# Nanobody design against a winged helix-turn-helix protein

The target is a winged helix-turn-helix domain-containing protein from Burkholderiales.

Target sequence: MSNPISPDKMAALIEVRDLFPGLDSKSQCSRVLEFLQRGFMLSTFEGSRHLDVYHCPARILQLRAAGHNIITHWVTVETESGNPHRVGNYLLMRGEVQHAA

Starting nanobody, numbered sequentially along the chain: QVQLQESGGGLVQAGGSLRLSCAASGTTLSTSDSGWYRQAPGKERELVAGIDTDGDTAYADSVKGRFTISRDNAKNTVYLQMNSLKPEDTAVYYCAVTDYDGRSPAFFEEYWGQGTQVTVSS

Structure prediction before any mutation:
């Protein structure tokens, strides 16, 4: 069970999903990137549930390869079984990652 | 206990080639994402190449056409073939693996090797 999502964040999730509706990894990366560019943090729960992105970390890897400065912020949540688990939360930083010369 | 052992680094002349290997134990690479990162002194660590569970690859622009990531699932090993090496490729190269929980795509762990030095002389 994910944490409550603000109305503004939910509206953005819905809009982004509709903007890039494909199932391929390029479409998934477009959804993730667009959502992050709007200034929201994206959890792996939100990615799978609302953006149709099954392996969000794989898409983040592809976006990092493309030069986007995305950081992972870990959050501990309780699953339905009551056991704690770490969930990745992603944030796009304004500065681009500088490539080594 | 997950362990990643990098090998294949060393000193090479510009224009030369090296092949890095990352042998994994305690995790199964066929169901993981794998990547190579590098860090030069005074620089931030950067992704060089990645391969996901489906075999889809991604490369940093600075290495496209020169580096190739591949995975041998039978040997549980991921490789980075580095051709046409430049002094700018000098860095410590790290293997990293994203290990997914089979019950939920939301849960994953990240594991890192200790790194292998690549030095490219002009």
């Amino acid at each position: 069970m994910s944490n409550p999502i603000s109305p503004d964040k939910m509206a953005a999730l819905i809009e982004v999903r509709d903007l890039f509706p494909g199932l391929d990894s390029k479409s998934q990366c477009s959804r993730v990137l667009e959502f992050l560019q709007r200034g929201f943090m994206l959890s792996t729960f939100e990615g799978s549930r609302h953006l149709d992105v099954y392996h969000c970390p794989a898409r983040i890897l592809q976006l990092r390869a493309a030069g986007h400065n995305i950081i992972t912020h870990w959050v501990t949540v309780e699953t339905e079984s009551g056991n704690p688990h770490r969930v990745g939360n992603y944030l796009l930083m304004r500065g681009e990652v500088q490539h080594a010369a | 206990q997950v362990q990643l052992q990098e090998s294949g680094g060393g000193l090479v002349q510009a224009g030369g080639s090296l092949r890095l290997s990352c042998a994994a134990s305690g995790t199964t690479l066929s169901t993981s994402d794998s990547g190579w990162y590098r860090q030069a002194p005074g620089k931030e660590r950067e992704l060089v190449a990645g391969i996901d569970t489906d075999g889809d690859t991604a490369y940093a622009d600075s290495v496209k056409g020169r580096f190739t990531i591949s995975r041998d699932n039978a040997k549980n090993t991921v490789y980075l073939q580095m051709n046409s090496l430049k002094p700018e490729d000098t860095a410590v190269y790290y293997c990293a693996v994203t290990d997914y929980d089979g019950r939920s795509p939301a849960f994953f762990e990240e594991y890192w090797g200790q790194g292998t030095q690549v030095t490219v002389s002009s």

All structures and changes in binding described here are computed predictions, not measurements.

## Asp52Ala and Ala58Arg

Both mutations are in the binder's CDR2, where Asp52 forms a salt bridge with target Arg59 and Ala58 rests against target Gln62. The pair is computed to be strongly unfavorable relative to the starting design, and no reliable binding pose emerges. Removing a negative charge and adding a positive one near target Arg59 plausibly turns attraction into repulsion, though the two effects cannot be separated.

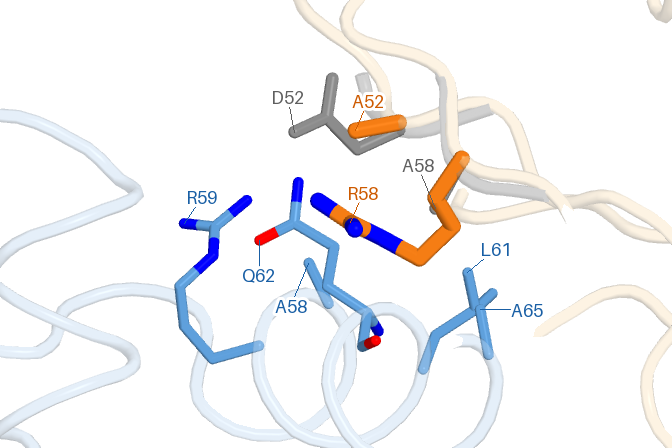
Ala58Arg and Asp52Ala laid onto the earlier pose, with old side chains gray, new ones orange, and target Ala58, Arg59, Leu61 and Gln62 blue. Dashes in these pictures mark polar contacts in a single prediction; some don't hold up in repeat predictions, and the text doesn't count them.

## Pro105Ser and Phe107Tyr

In the binder's CDR3, Pro105 touches target Tyr54, while Phe107 lies against target Phe45, Thr79, His85 and Val87. The calculation strongly disfavors this variant and cannot place it with confidence. Serine may loosen a loop that proline holds in shape, or the added tyrosine hydroxyl may fit poorly in this design.

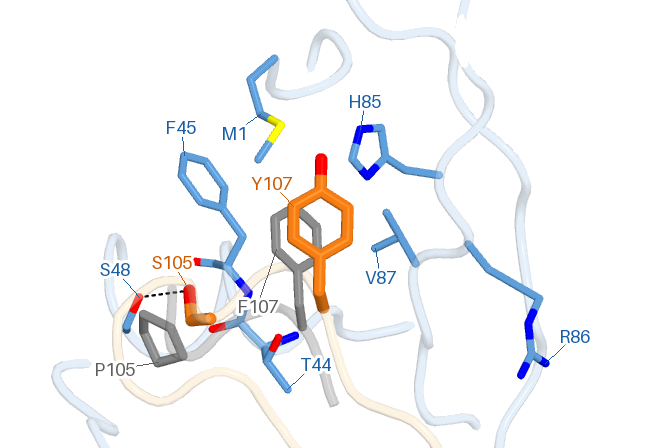
Phe107Tyr and Pro105Ser, with target residues including Thr44, Phe45, His85 and Val87.

## Tyr100Ser and Pro105Ser

Binder Tyr100, in CDR3, contacts target His55 and Pro57 and hydrogen-bonds to the backbone of target Ala58; binder Pro105 meets target Tyr54. Replacing both with serine is predicted to be very harmful. There is no trustworthy pose to inspect, but small polar side chains probably cannot cover the surface that the two rings occupy.

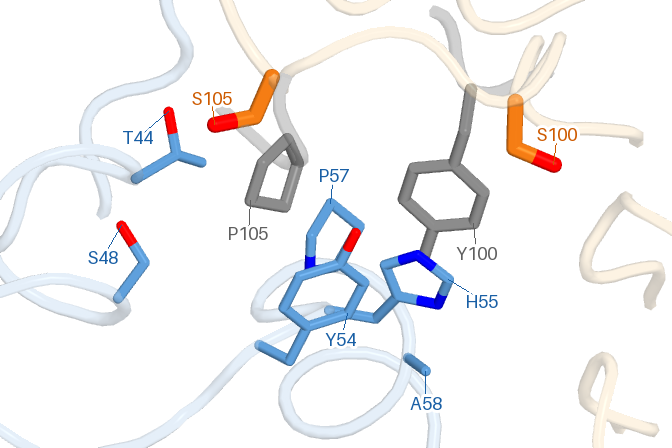
Pro105Ser and Tyr100Ser overlaid on the earlier pose, with target Tyr54, His55, Pro57 and Ala58.

## Ser34Met and Asp52Trp

Ser34 in the binder's CDR1 only grazes target Leu61, whereas Asp52 in CDR2 pairs with target Arg59. These mutations are computed to be highly unfavorable, leaving the binding mode unresolved. Loss of the salt bridge would explain both variants that replace Asp52, although two larger side chains could also crowd the target helix.

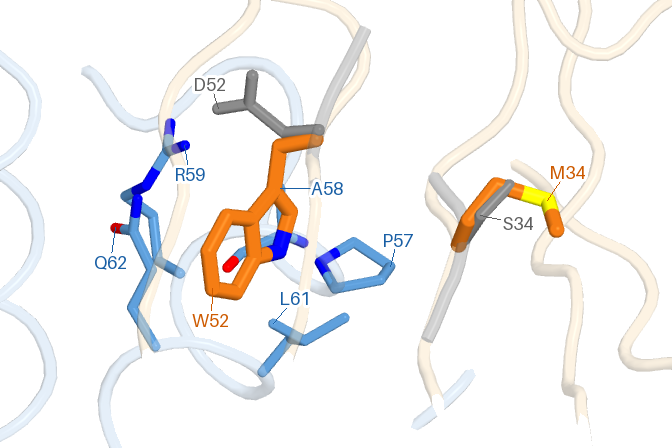
Asp52Trp and Ser34Met on the earlier pose, with target Ala58, Arg59, Leu61 and Gln62.

## Ser104Asn and Ala106Pro

In CDR3, binder Ser104 brushes target Phe45. Binder Ala106 sits against target Thr44 and Phe45, and its backbone hydrogen-bonds to Thr44. The variant is heavily disfavored by the calculation, and the starting design remains the best so far. No dependable pose is found. Proline restricts the backbone and lacks an amide hydrogen, so it may disrupt the bond to Thr44.

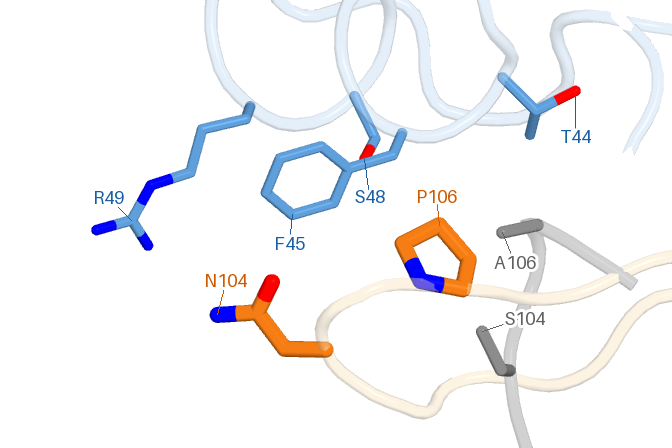
Ala106Pro and Ser104Asn, with target Thr44, Phe45, Ser48 and Arg49.

## Ala58Phe

Binder Ala58 offers only a methyl side chain where CDR2 meets target Gln62. Phenylalanine here is predicted to be helpful, and this variant becomes the best design so far.

The new residue reaches target Leu61 as well as Gln62, suggesting that a broad nonpolar ring covers this helix better. Contacts also shift in CDR3. Binder Phe108 gains target Thr72 and Tyr90, and binder Glu110 forms a hydrogen bond to Thr72. Meanwhile, binder Tyr100 loses its packing with target His55, as does binder Ala106 with target Thr44.

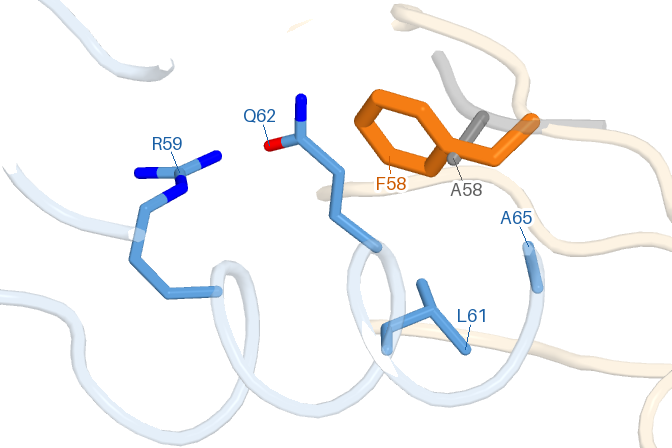
Ala58Phe, with target Arg59, Leu61, Gln62 and Ala65.

## Asp33Trp

In the design now carrying Phe58, binder Asp33 of CDR1 lies against target Ala58. Tryptophan in its place is computed to be strongly unfavorable, with no convincing pose. The large indole probably cannot fit so close to the target helix, and it lacks the carboxylate that can accept hydrogen bonds from a backbone.

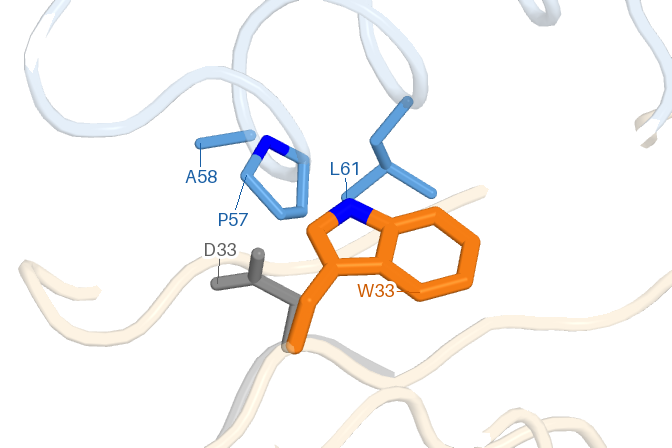
Asp33Trp laid onto the earlier pose, with target Pro57, Ala58 and Leu61.

## Phe58Ser and Tyr100Val

Binder Phe58 in CDR2 covers target Leu61 and Gln62, and binder Tyr100 in CDR3 leans on target Pro57. The calculation disfavors the double mutation by a wide margin and yields no reliable complex. A likely cause is the loss of aromatic surface from both loops, though the share of each is unknown.

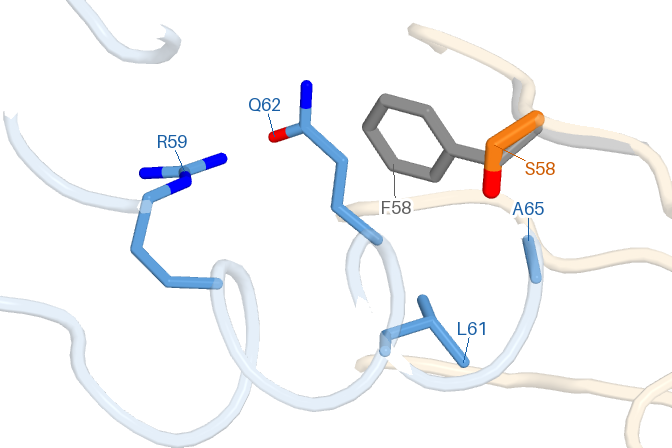
Phe58Ser overlaid on the earlier pose, with target Arg59, Leu61, Gln62 and Ala65.

## Phe58His

This variant changes only binder Phe58, the CDR2 ring against target Leu61 and Gln62. Histidine is predicted to be very harmful, so Phe58 stays. The new contacts cannot be assigned confidently. A flat ring alone seems insufficient: imidazole is smaller and more polar, and probably a poorer partner for leucine.

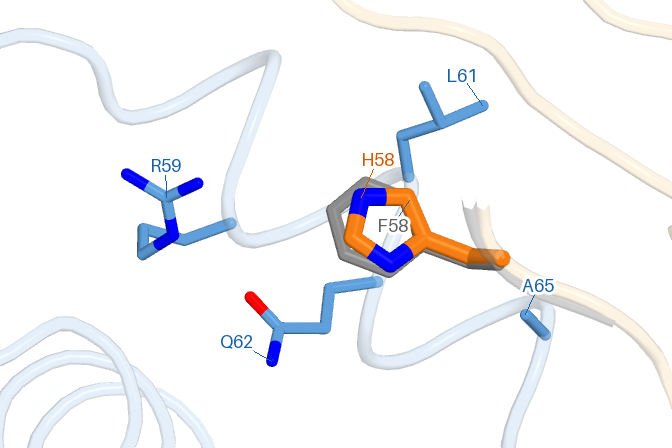
Phe58His on the earlier pose, with target Arg59, Leu61, Gln62 and Ala65.

## Ser104Asn and Phe107Tyr

In CDR3 of the best design so far, Ser104 has no lasting target contact and Phe107 touches target His85 and Val87. The pair is favored by the calculation, and both mutations are carried forward with Phe58.

Tyr107 keeps those neighbors and adds target Phe45, which Asn104 also touches lightly. Packing returns between binder Tyr100 and target His55, and between binder Ala106 and target Thr44, while binder Phe108 and Glu110 lose target Thr72. The loop may sit better around Phe45, but neither mutation can be credited alone. Each appears in an earlier disfavored pair, which casts suspicion on their partners there, Pro105Ser and Ala106Pro, although those variants also lack Phe58.

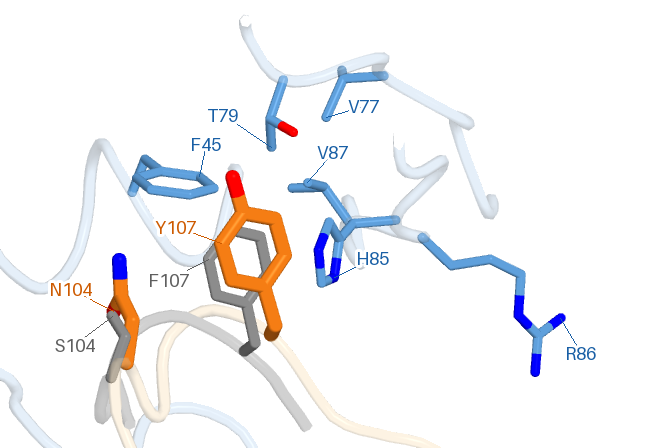
Phe107Tyr and Ser104Asn, with target residues including Phe45, Thr79, His85 and Val87.

## Gly50Pro and Phe58Tyr

In the updated binder's CDR2, Gly50 makes glancing contact with target Leu61, and Phe58 now rests mainly on target Gln62. This variant is computed to be far less favorable, and its pose is uncertain. Proline may distort the backbone at a glycine position, or the tyrosine hydroxyl may be hard to accommodate beside the helix.

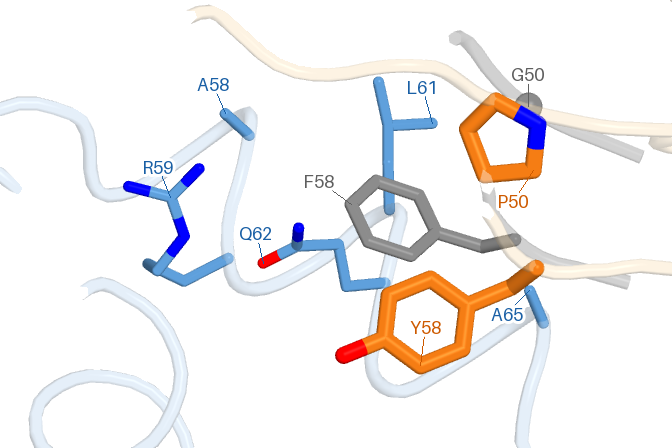
Phe58Tyr and Gly50Pro, with target Ala58, Arg59, Leu61, Gln62 and Ala65.

## Phe58Ala and Tyr107Phe

These mutations restore two starting residues while keeping Asn104. Binder Phe58 contacts target Gln62, and binder Tyr107 contacts target Phe45, His85 and Val87. The reversal is predicted to be harmful.

Binder Ala58 still touches Gln62, and Phe107 even adds target Thr79. However, binder Asp33 loses a hydrogen bond to the backbone of target Ala58, and binder Pro105 leaves target Tyr54. One or both of the larger residues may help position the neighboring loops, and Asn104 alone appears unable to sustain the predicted gains.

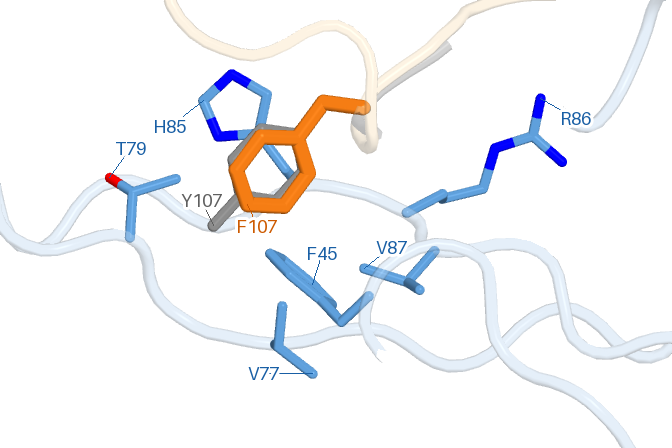
Tyr107Phe, with target residues including Phe45, Thr79, His85 and Val87.

## Arg103Ser and Asn104Ser

Binder Arg103 in CDR3 makes no persistent contact with the target, and its neighbor Asn104 just reaches target Phe45. The calculation disfavors changing both to serine.

Neither serine engages the target steadily. Binder Thr98 loses target Pro57, Pro105 loses target Tyr54, and Tyr100 loses its hydrogen bond to the backbone of target Ala58. New contacts, from binder Tyr37 to target Arg64 and from binder Phe108 and Glu110 to target Thr72, apparently do not compensate. The mutations may act indirectly through the shape of CDR3.

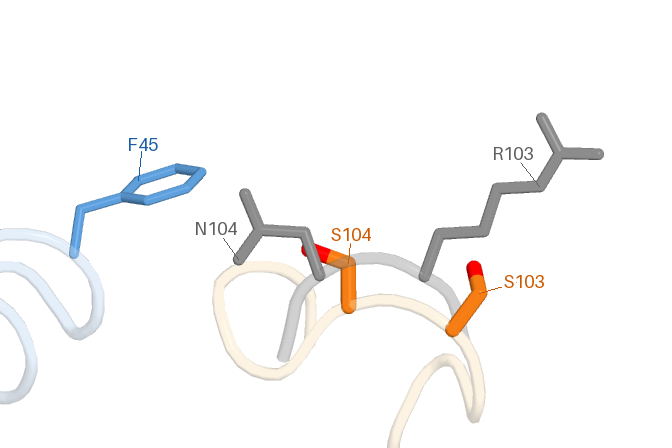
Asn104Ser and Arg103Ser, with target Phe45.

## Gly50Arg and Phe58Val

Binder Gly50 skims target Leu61, while Phe58, also in CDR2, meets target Gln62. Together the mutations are predicted to be very harmful, and no credible pose results. Arginine may be too large for the space glycine leaves and brings positive charge toward a helix bearing target Arg59; losing the phenyl ring may add to the cost.

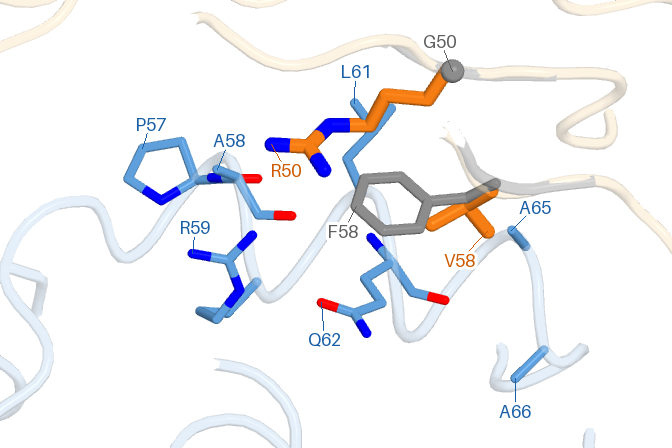
Phe58Val and Gly50Arg laid onto the earlier pose, with target residues including Arg59, Leu61, Gln62 and Ala65.

## Asp99Glu

Binder Asp99 lies in CDR3 without a stable target partner. Lengthening it to glutamate is computed to be roughly neutral, and the mutation is not kept. Glu99 likewise makes no steady contact, so an acid-for-acid exchange probably leaves the interface undisturbed.

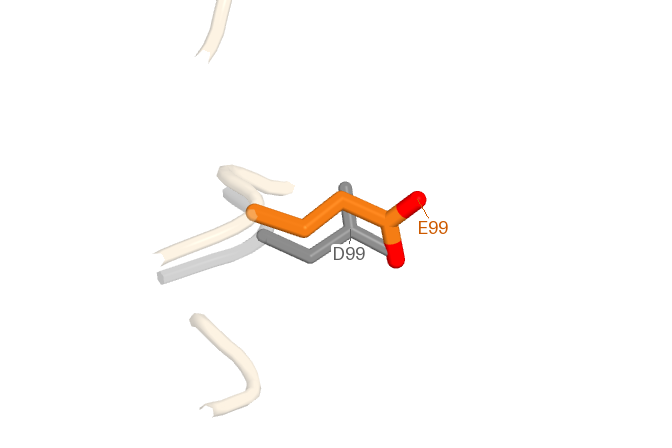
Asp99Glu, with no target residue near enough to be drawn.

## Phe58Val

Binder Phe58, against target Gln62, is here changed to valine with Gly50 intact. The mutation is computed to be unfavorable, though less severely than when paired with Gly50Arg.

Val58 touches target Leu61, Gln62 and Ala65, so its wider set of neighbors does not explain the result. As in the variant with Phe58Ala, binder Asp33 loses its hydrogen bond to the backbone of target Ala58. A smaller side chain may let the binder settle differently on the helix.

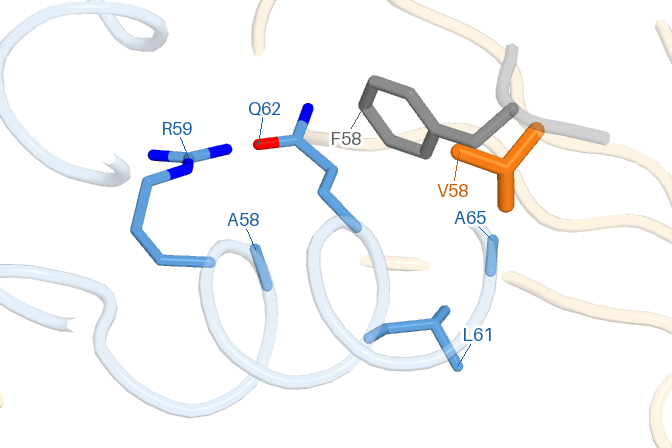
Phe58Val, with target Ala58, Arg59, Leu61, Gln62 and Ala65.

## Thr98Ile

Near the start of CDR3, binder Thr98 sits against target Pro57. Isoleucine is predicted to be harmless but no real improvement, so threonine stays. Ile98 keeps the Pro57 contact, suggesting that either beta-branched residue fits and the hydroxyl matters little.

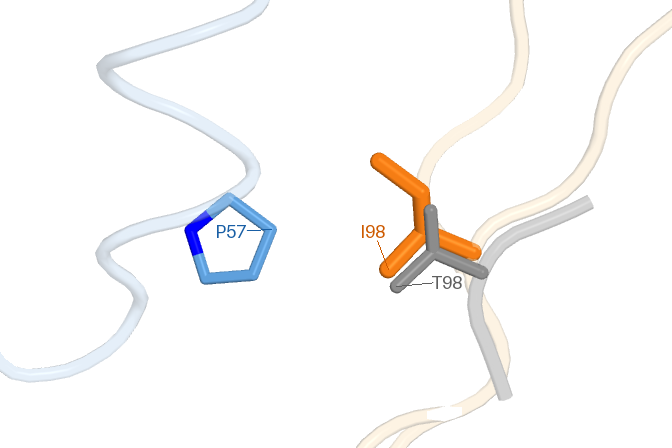
Thr98Ile, with target Pro57.

## Gly102Ser

Binder Gly102 is a CDR3 residue with no sustained target contact. The calculation neither favors nor disfavors serine, and the best design so far is unchanged. Ser102 has no regular partner either, and the loop seems to have room for a small side chain.

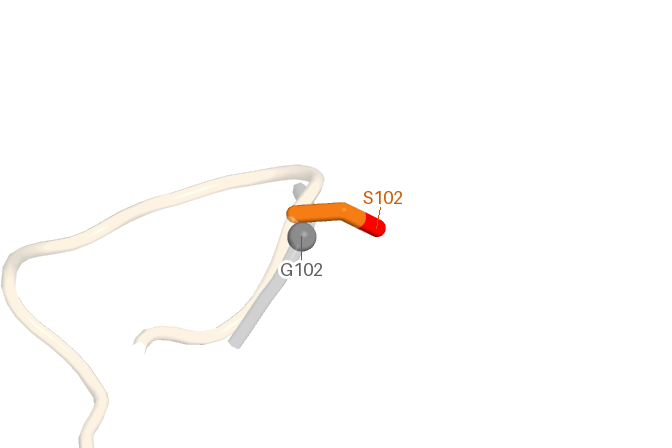
Gly102Ser, with no target residue close enough to show.

## Final design: Ala58Phe, Ser104Asn and Phe107Tyr

The best design overall is: QVQLQESGGGLVQAGGSLRLSCAASGTTLSTSDSGWYRQAPGKERELVAGIDTDGDTFYADSVKGRFTISRDNAKNTVYLQMNSLKPEDTAVYYCAVTDYDGRNPAYFEEYWGQGTQVTVSS

It is computed to be far more favorable than the starting nanobody, with moderate confidence in the predicted interface.

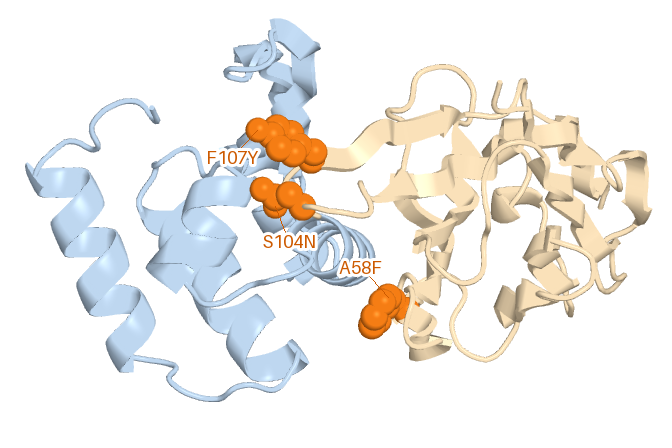
The whole final complex, with the target pale blue, the binder pale orange and side chains that differ from the start as orange spheres.

## What the predictions favor against this target

Along the target helix from Pro57 to Ala65, the predictions favor nonpolar cover alongside well-placed acids. Binder position 58 does best with phenylalanine, which outperforms alanine, valine and especially histidine in single mutations. Binder Asp52 pairs with target Arg59, while Asp33 and Tyr100 hydrogen-bond to the backbone of target Ala58. Binder position 98 accepts threonine or isoleucine against target Pro57.

Around target Phe45, His85 and Val87, the favored CDR3 has an aromatic residue at 107, best as tyrosine together with Asn104. It retains Pro105 against target Tyr54 and His55, and Ala106 with its backbone bond to target Thr44.

Other binder residues contribute to the modelled interface but are never varied. Framework Leu47 covers target Leu61, Arg64 and Ala65; Phe108 sits among target Thr44, Pro57, Trp74 and Gly88; and Glu109 forms a salt bridge with target Arg86.

Conservative mutations at binder positions 99 and 102 make little predicted difference. The calculations argue against tryptophan at 33 and smaller or more polar residues at 58. On the weaker evidence of paired mutations, they also argue against replacing Gly50, Asp52, Tyr100 or Pro105, putting proline at 106, or placing serine at both 103 and 104.